Shaping a minibinder for GreA

The target is transcription elongation factor GreA from Katanobacteria.

Target sequence: MEDIKMLTPEGEKKLKEELSALKERRKVVMEKVKFARSLGDLSENDEYSSARDEQAFVDGKIKMIEATLKVAKVVKKDDGNKVVSLGCTVSIASNGDKTEFNLVGATEADPLNGKISCESPLGVALLAKKVGDRIDFEAPVGKVTYTILEVR

Starting binder: MSRRRTREEIRRELEELGAALERYGVRFPGMTMRLIVEVIEEQPPEEREANIAVLRRRLAEARRRQ

Predicted structure:
């Protein structure tokens, strides 16, 4: 059974852009490692060790993004939808406070910029709901009830 | 002293960061600080720590401007 990662079109584009930038950075880091290696005694070379650490980070990030893109399913926003789904902008309310955010794939999550994972507890509770529905979100301080105001 | 933070320690830090950020007027697009704290607390550890670091950085920046 395959694990499929869901992405918005914007999310896919950003991952591809990040991948391209990382591949260019990898070229620079590989040159740094090659140069540091040419300086001789590797056992005392902090520049070499630092460059090798950066290389591992960049390579690991590239592998992660490539794996995500390989299994990704790009889901377009449903312009006429009445139901919360991946790619929607959702407005919710609790105790007079209104909050608005985008529901995105797990790899696109960025709560500080209003992008909430559809795989998060909040995202899961919101999926398949409609305007007017109430959801219960179990926060550590207790149950919090949100009402869905708008789905775009 | 635990080298690995407990859930209660994480919650306390997030609440303290959130309160401090609100005092300094730091805002996040479309999000209330309460919801941000709740969402970050429930994230996988790597993502949670990354976002806490962003909150710390934002608070430090706000303090330097005040």
């Amino acid at each position: 059974m395959e694990d499929i990662k869901m992405l918005t079109p914007e999310g896919e584009k950003k991952l591809k852009e990040e991948l391209s930038a990382l591949k260019e950075r990898r070229k620079v880091v590989m040159e740094k490692v090659k140069f540091a290696r040419s300086l001789g005694d590797l056992s005392e070379n902090d520049e070499y060790s630092s460059a090798r650490d950066e290389q591992a980070f960049v390579d690991g990030k590239i592998k992660m993004i490539e794996a995500t893109l390989k299994v990704a399913k790009v889901v377009k926003k449903d312009d006429g939808n009445k139901v919360v789904s991946l790619g929607c902008t959702v407005s919710i309310a609790s105790n007079g406070d209104k909050t608005e955010f985008n529901l995105v794939g797990a790899t696109e999550a960025d709560p500080l910029n209003g992008k909430i994972s559809c795989e998060s507890p909040l995202g899961v509770a919101l999926l398949a709901k409609k305007v007017g529905d109430r959801i219960d979100f179990e926060a550590p301080v207790g149950k919090v009830t949100y009402t869905i105001l708008e789905v775009r | 002293m635990s080298r690995r933070r407990t859930r209660e320690e994480i919650r306390r830090e997030l609440e303290e960061l959130g309160a401090a950020l609100e005092r300094y007027g730091v805002r996040f697009p479309g999000m209330t600080m309460r919801l941000i704290v709740e969402v970050i607390e429930e994230q996988p550890p790597e993502e949670r720590e990354a976002n806490i670091a962003v909150l710390r950085r934002r608070l430090a920046e706000a303090r330097r401007r005040q």

All structures and binding effects described here are predicted by computer, and none has been measured in a lab.

Q: What do the binder mutations R11->Y, E38->H and E41->V do together? R11 in helix 1 and E41 in helix 2 touch target P140, while E38 in helix 2 hydrogen-bonds to target Y146.

A: The predicted effect is positive, so this becomes the parent, the best design so far, on which the next step builds. H38 keeps the hydrogen bond and packs against target F137, A139 and V144. Y11 touches target P140 and V141, while V41 has no steady partner. The rings probably suit this nonpolar patch, though no mutation can be credited alone.

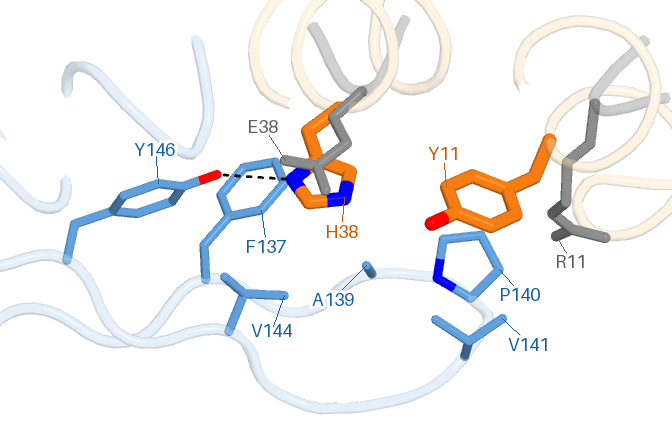
E38->H and R11->Y near target F137, P140 and Y146, with old side chains gray, new ones orange and target residues blue. Each close-up shows one of several predicted models, with close polar atoms joined by dashes; the description keeps to bonds found in a majority of the models.

Q: What about V39->A, where the helix 2 valine rests on target P111 and I116?

A: This is expected to be a weaker binder, and the parent stays. Alanine reaches P111 but not I116, which may cost some nonpolar packing.

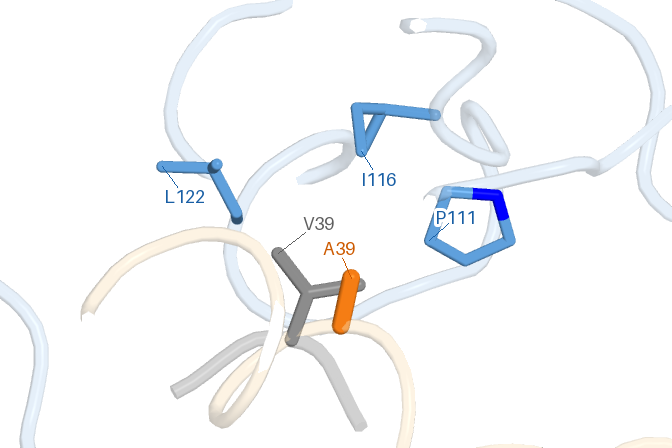
V39->A beside target P111, I116 and L122.

Q: And V39->A together with E42->D, in a loop where the glutamate touches target P121?

A: The pair is predicted to be helpful and enters the parent. A39 still misses I116, and D42 still touches P121. Comparison with the previous step credits E42->D, at least alongside A39, though its contact does not explain the gain.

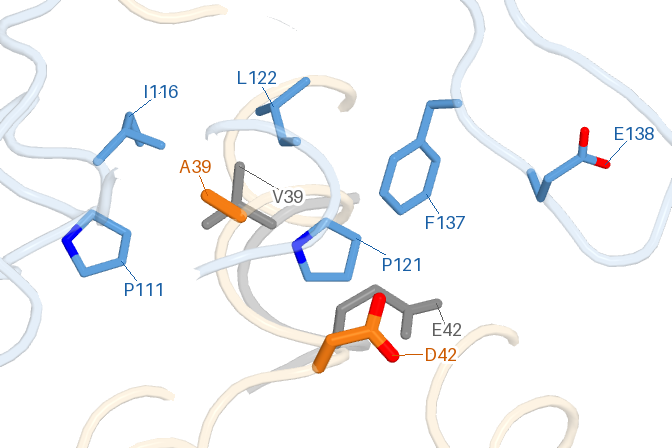
V39->A and E42->D near target P111, I116 and P121.

Q: Does E8->N matter, given that this helix 1 glutamate lies against target P140?

A: It is predicted to be harmless but no real gain, so E8 stays. Asparagine touches P140 too, suggesting the charge is dispensable.

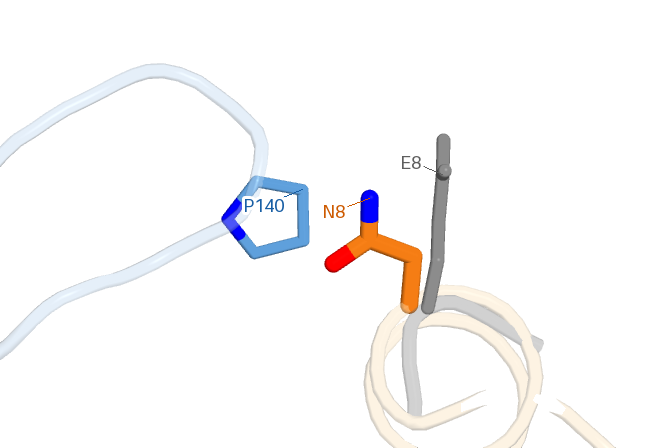
E8->N beside target P140.

Q: How do T32->K and R34->L fare? Loop residue T32 grazes target D97 and T99, while R34 in helix 2 hydrogen-bonds to target S94 and packs against V144.

A: The predicted effect is negative, and both are dropped. K32 touches T99 and forms a backbone hydrogen bond with it, but L34 only brushes target Y146. Losing the arginine's reach and hydrogen bond may outweigh that gain.

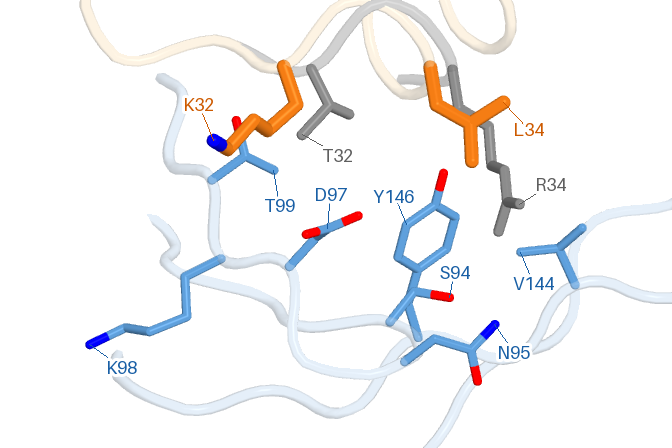
T32->K and R34->L near target S94, T99 and V144.

Q: What if R34->L comes with I36->Q and D42->Y? Besides R34's hold on target S94 and V144, I36 in helix 2 touches target L112, and D42 touches target P121.

A: A far weaker binder is expected, and the parent stands. No reliable binding arrangement emerges, so the cause is unclear, though polar glutamine seems a poor partner for leucine.

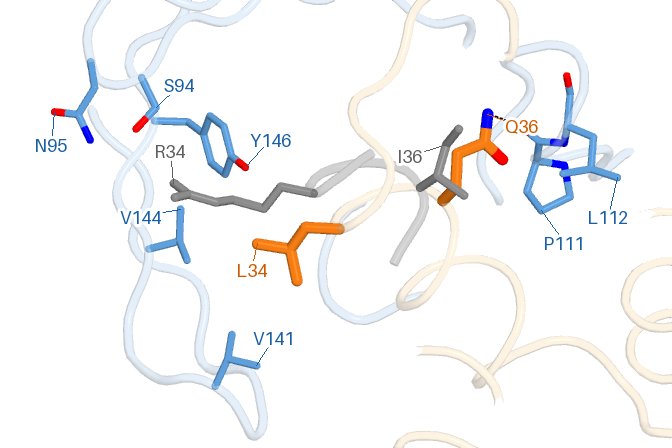
R34->L and I36->Q near target S94, L112 and V144.

Q: What comes of R12->K and Q43->G? R12 in helix 1 skims target P140, and loop residue Q43 rests on target P111.

A: The pair is predicted to be harmful and is discarded. Neither new residue keeps a steady contact, and binder L35 and N51 lose target L122 and L112, respectively. Glycine may remove useful packing and loosen the loop.

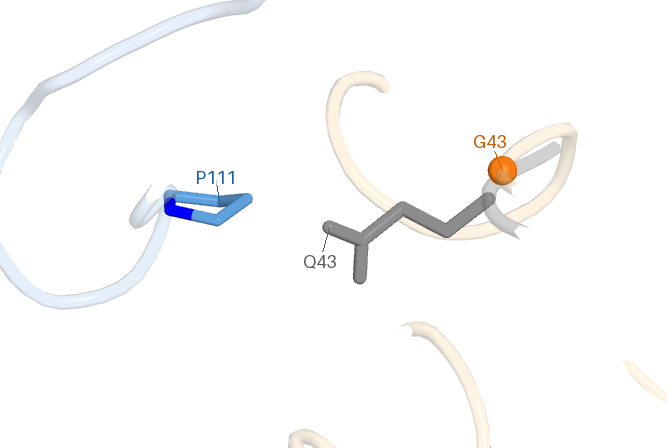
Q43->G beside target P111.

Q: What does H38->D do, where the histidine packs against target F137, V144 and Y146 and hydrogen-bonds to Y146?

A: The predicted effect is strongly negative, so H38 stays. Aspartate keeps the hydrogen bond and touches F137, but loses the packing on V144 and Y146. A short, charged side chain probably covers this nonpolar patch poorly.

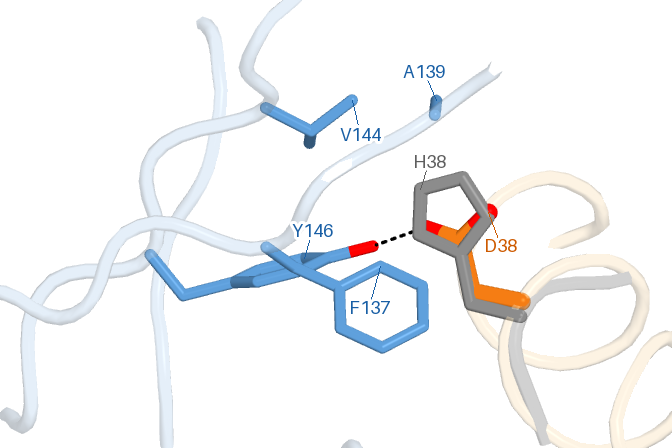
H38->D among target F137, V144 and Y146.

Q: What about H38->A with N51->L, replacing that same histidine and a helix 3 asparagine that touches target L112?

A: Predicted binding falls sharply, and neither is kept. The model finds no convincing placement for the binder. Alanine offers neither a ring nor a side-chain hydrogen bond, but N51->L could also be responsible.

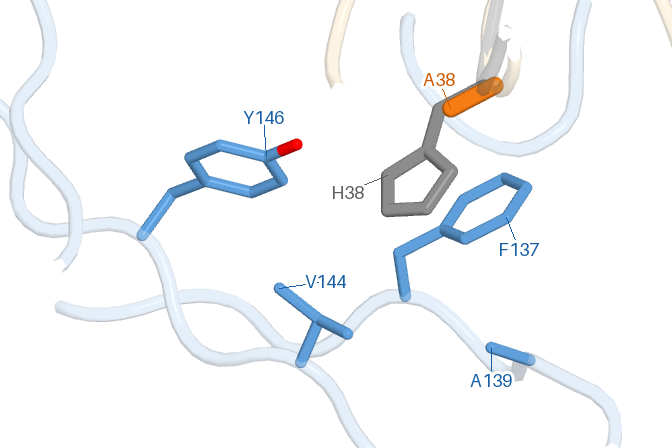
H38->A near target F137, V144 and Y146, with the variant overlaid on the parent's pose.

Q: How does A39->D fare, where the alanine sits on target P111?

A: It is predicted to be very harmful, and A39 remains. Aspartate touches target P111 and I116 and hydrogen-bonds to S120, while binder Q43 and N51 lose their contacts. Placing a charge among nonpolar residues probably costs more than the hydrogen bond repays.

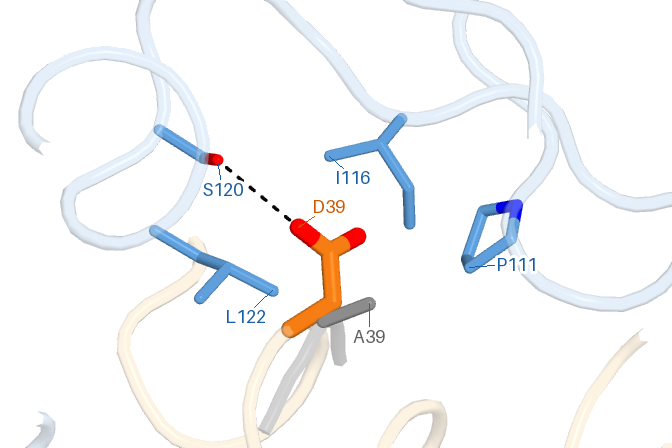
A39->D near target P111, I116 and S120.

Q: What happens with G30->L, A39->F and I40->E? Loop residue G30 makes backbone hydrogen bonds with target T99 and E100, while A39 and I40 in helix 2 touch target P111.

A: This is expected to be a much weaker binder and is set aside. Its position on the target is uncertain. A distorted loop, crowding at 39 or the charge at 40 could each contribute.

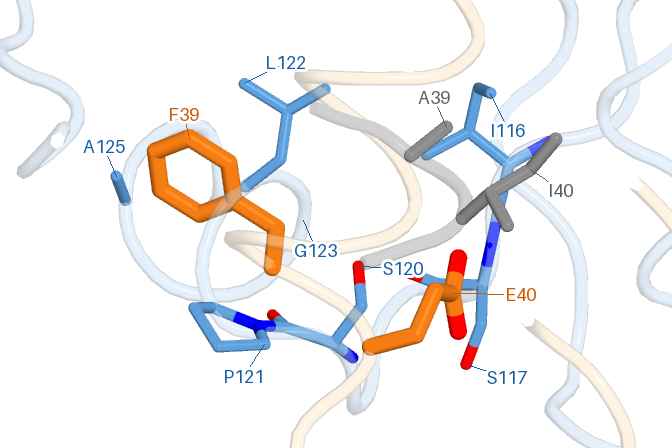
A39->F and I40->E near target I116, S120 and L122, with the variant overlaid on the parent's pose.

Q: What about T32->Y, R34->Y and L55->W? T32 brushes target D97 and T99, R34 engages target S94 and V144, and L55 in helix 3 touches target L112.

A: The predicted effect is heavily negative, leaving the parent unchanged. There is no dependable model of the complex to explain it, though the large rings may be hard to accommodate.

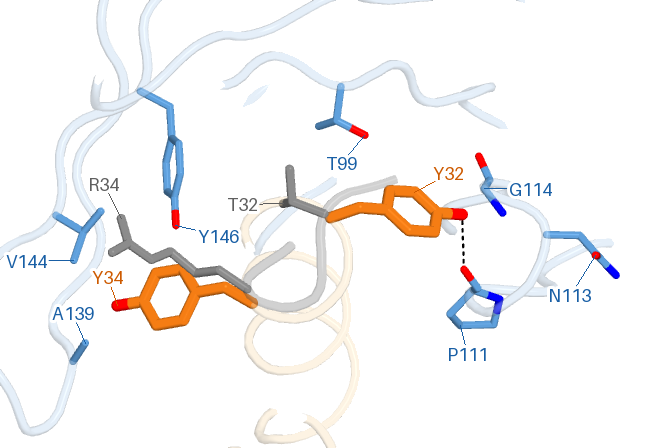
T32->Y and R34->Y near target T99, V144 and Y146.

Q: How do the loop mutations F28->L and T32->Q fare? F28 packs against target L112, and T32 lightly touches target D97 and T99.

A: They are predicted to be harmful and are not kept. Q32 gains packing on D97 and a backbone hydrogen bond to T99, but L28 hardly reaches L112, and binder I36 loses it. Thinner coverage of L112 is a plausible cause.

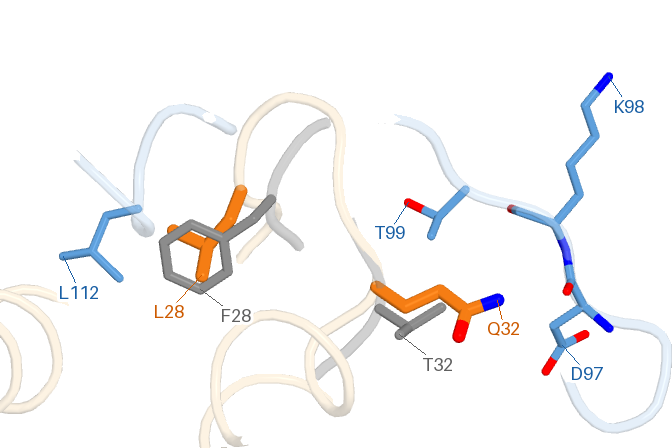
T32->Q and F28->L near target D97, T99 and L112.

Q: What do R7->K, M31->H and H38->Y do? R7 in helix 1 hydrogen-bonds to the backbone of target E138, loop residue M31 touches target G114, and H38 packs against target F137, V144 and Y146, hydrogen-bonding to the last.

A: Much weaker binding is predicted, so the parent holds. H31 hydrogen-bonds to the backbone of target L112 and touches N113 and G114. However, K7 loses the E138 bond, and Y38 loses Y146 despite covering F137, A139 and V144. Those losses may matter, but the mutations cannot be separated.

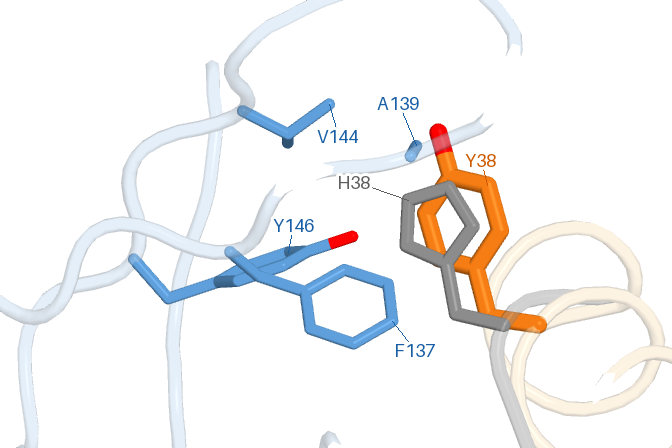
H38->Y among target F137, V144 and Y146.

Q: What about Y11->N with N51->L, where Y11 lies on target A139 and P140 and N51 touches target L112?

A: The pair is predicted to be very harmful and is dropped. No trustworthy arrangement appears. Losing the ring may hurt, but N51->L also featured in an earlier large decline and could share the blame.

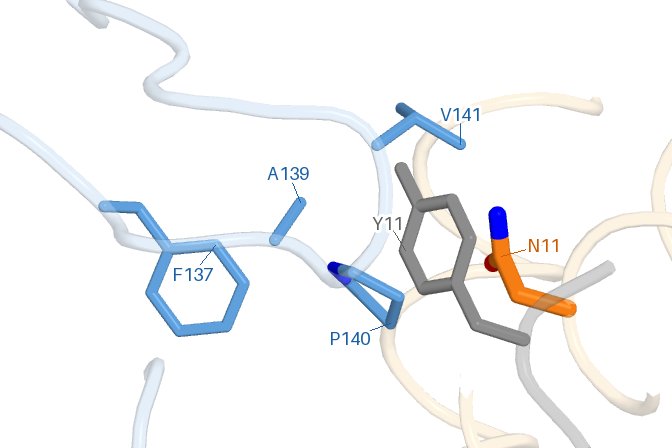
Y11->N near target A139, P140 and V141.

Q: What does M31->L do on its own, where the methionine touches target G114?

A: This is expected to be a stronger binder, and it becomes the parent. Leucine keeps G114 and adds target L112, although binder L35 loses target L122 and Y146. The branched side chain probably fits more snugly against L112.

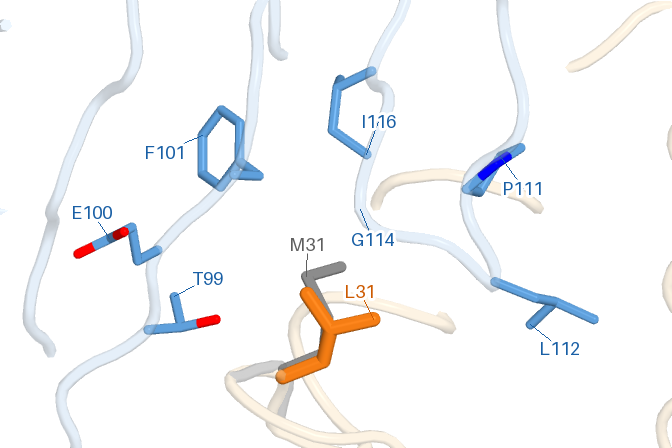
M31->L near target L112 and G114.

Q: And F28->I with I36->Y, both at positions that pack against target L112?

A: The predicted effect is strongly negative, and both are discarded. Each still touches L112, and Y36 adds target P111. Yet binder L31 loses L112, R34 loses target V144, and Q43 loses P111, suggesting the new shapes disturb their neighbors.

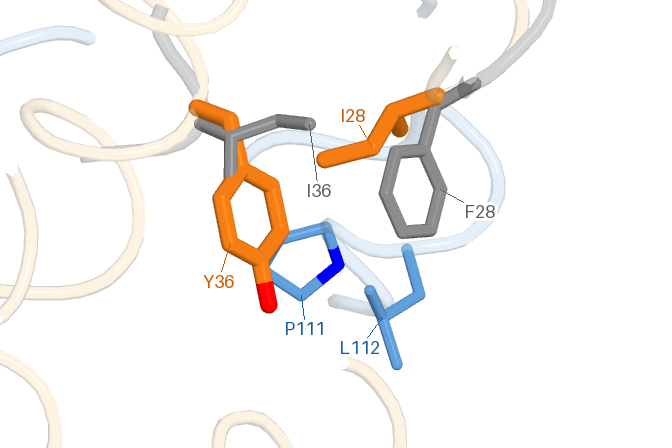
I36->Y and F28->I beside target P111 and L112.

The best design carries R11->Y, M31->L, E38->H, V39->A, E41->V and E42->D. It is predicted to bind far better than the starting binder, with a confidently modelled interface.

Final binder: MSRRRTREEIYRELEELGAALERYGVRFPGLTMRLIVHAIVDQPPEEREANIAVLRRRLAEARRRQ

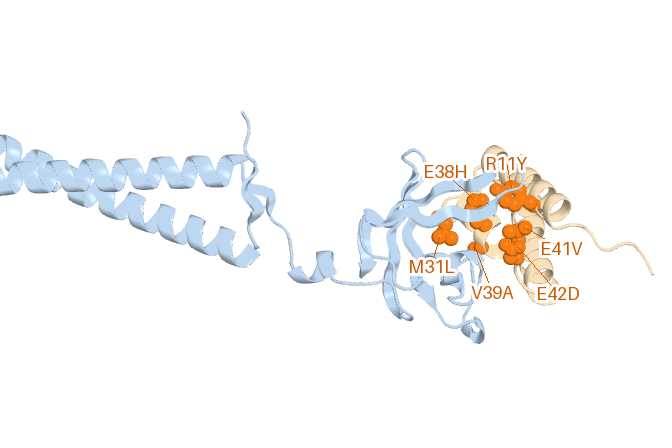
The final complex, with the target pale blue, the binder pale orange and side chains changed from the start as orange spheres.

The predictions favor a mostly nonpolar cradle for target L112, made of binder F28, L31, I36, N51, V54 and L55, with L35 nearby on target T99 and F101. Against target F137, V144 and Y146, they favor histidine at binder position 38, which both packs and hydrogen-bonds. Position 39, beside target P111, suits a small nonpolar side chain, with alanine favored when paired with D42 at target P121.

The favored design also retains binder Y11 on target A139 and P140, I40 and Q43 on target P111, and hydrogen bonds from binder R7 to target E138, G30 to target T99 and E100, and R34 to target S94. Evidence for these is less direct, because they were changed only in combination. The predictions most clearly argue against aspartate at 38 or 39, and more tentatively against replacing F28, R34, I36 or N51.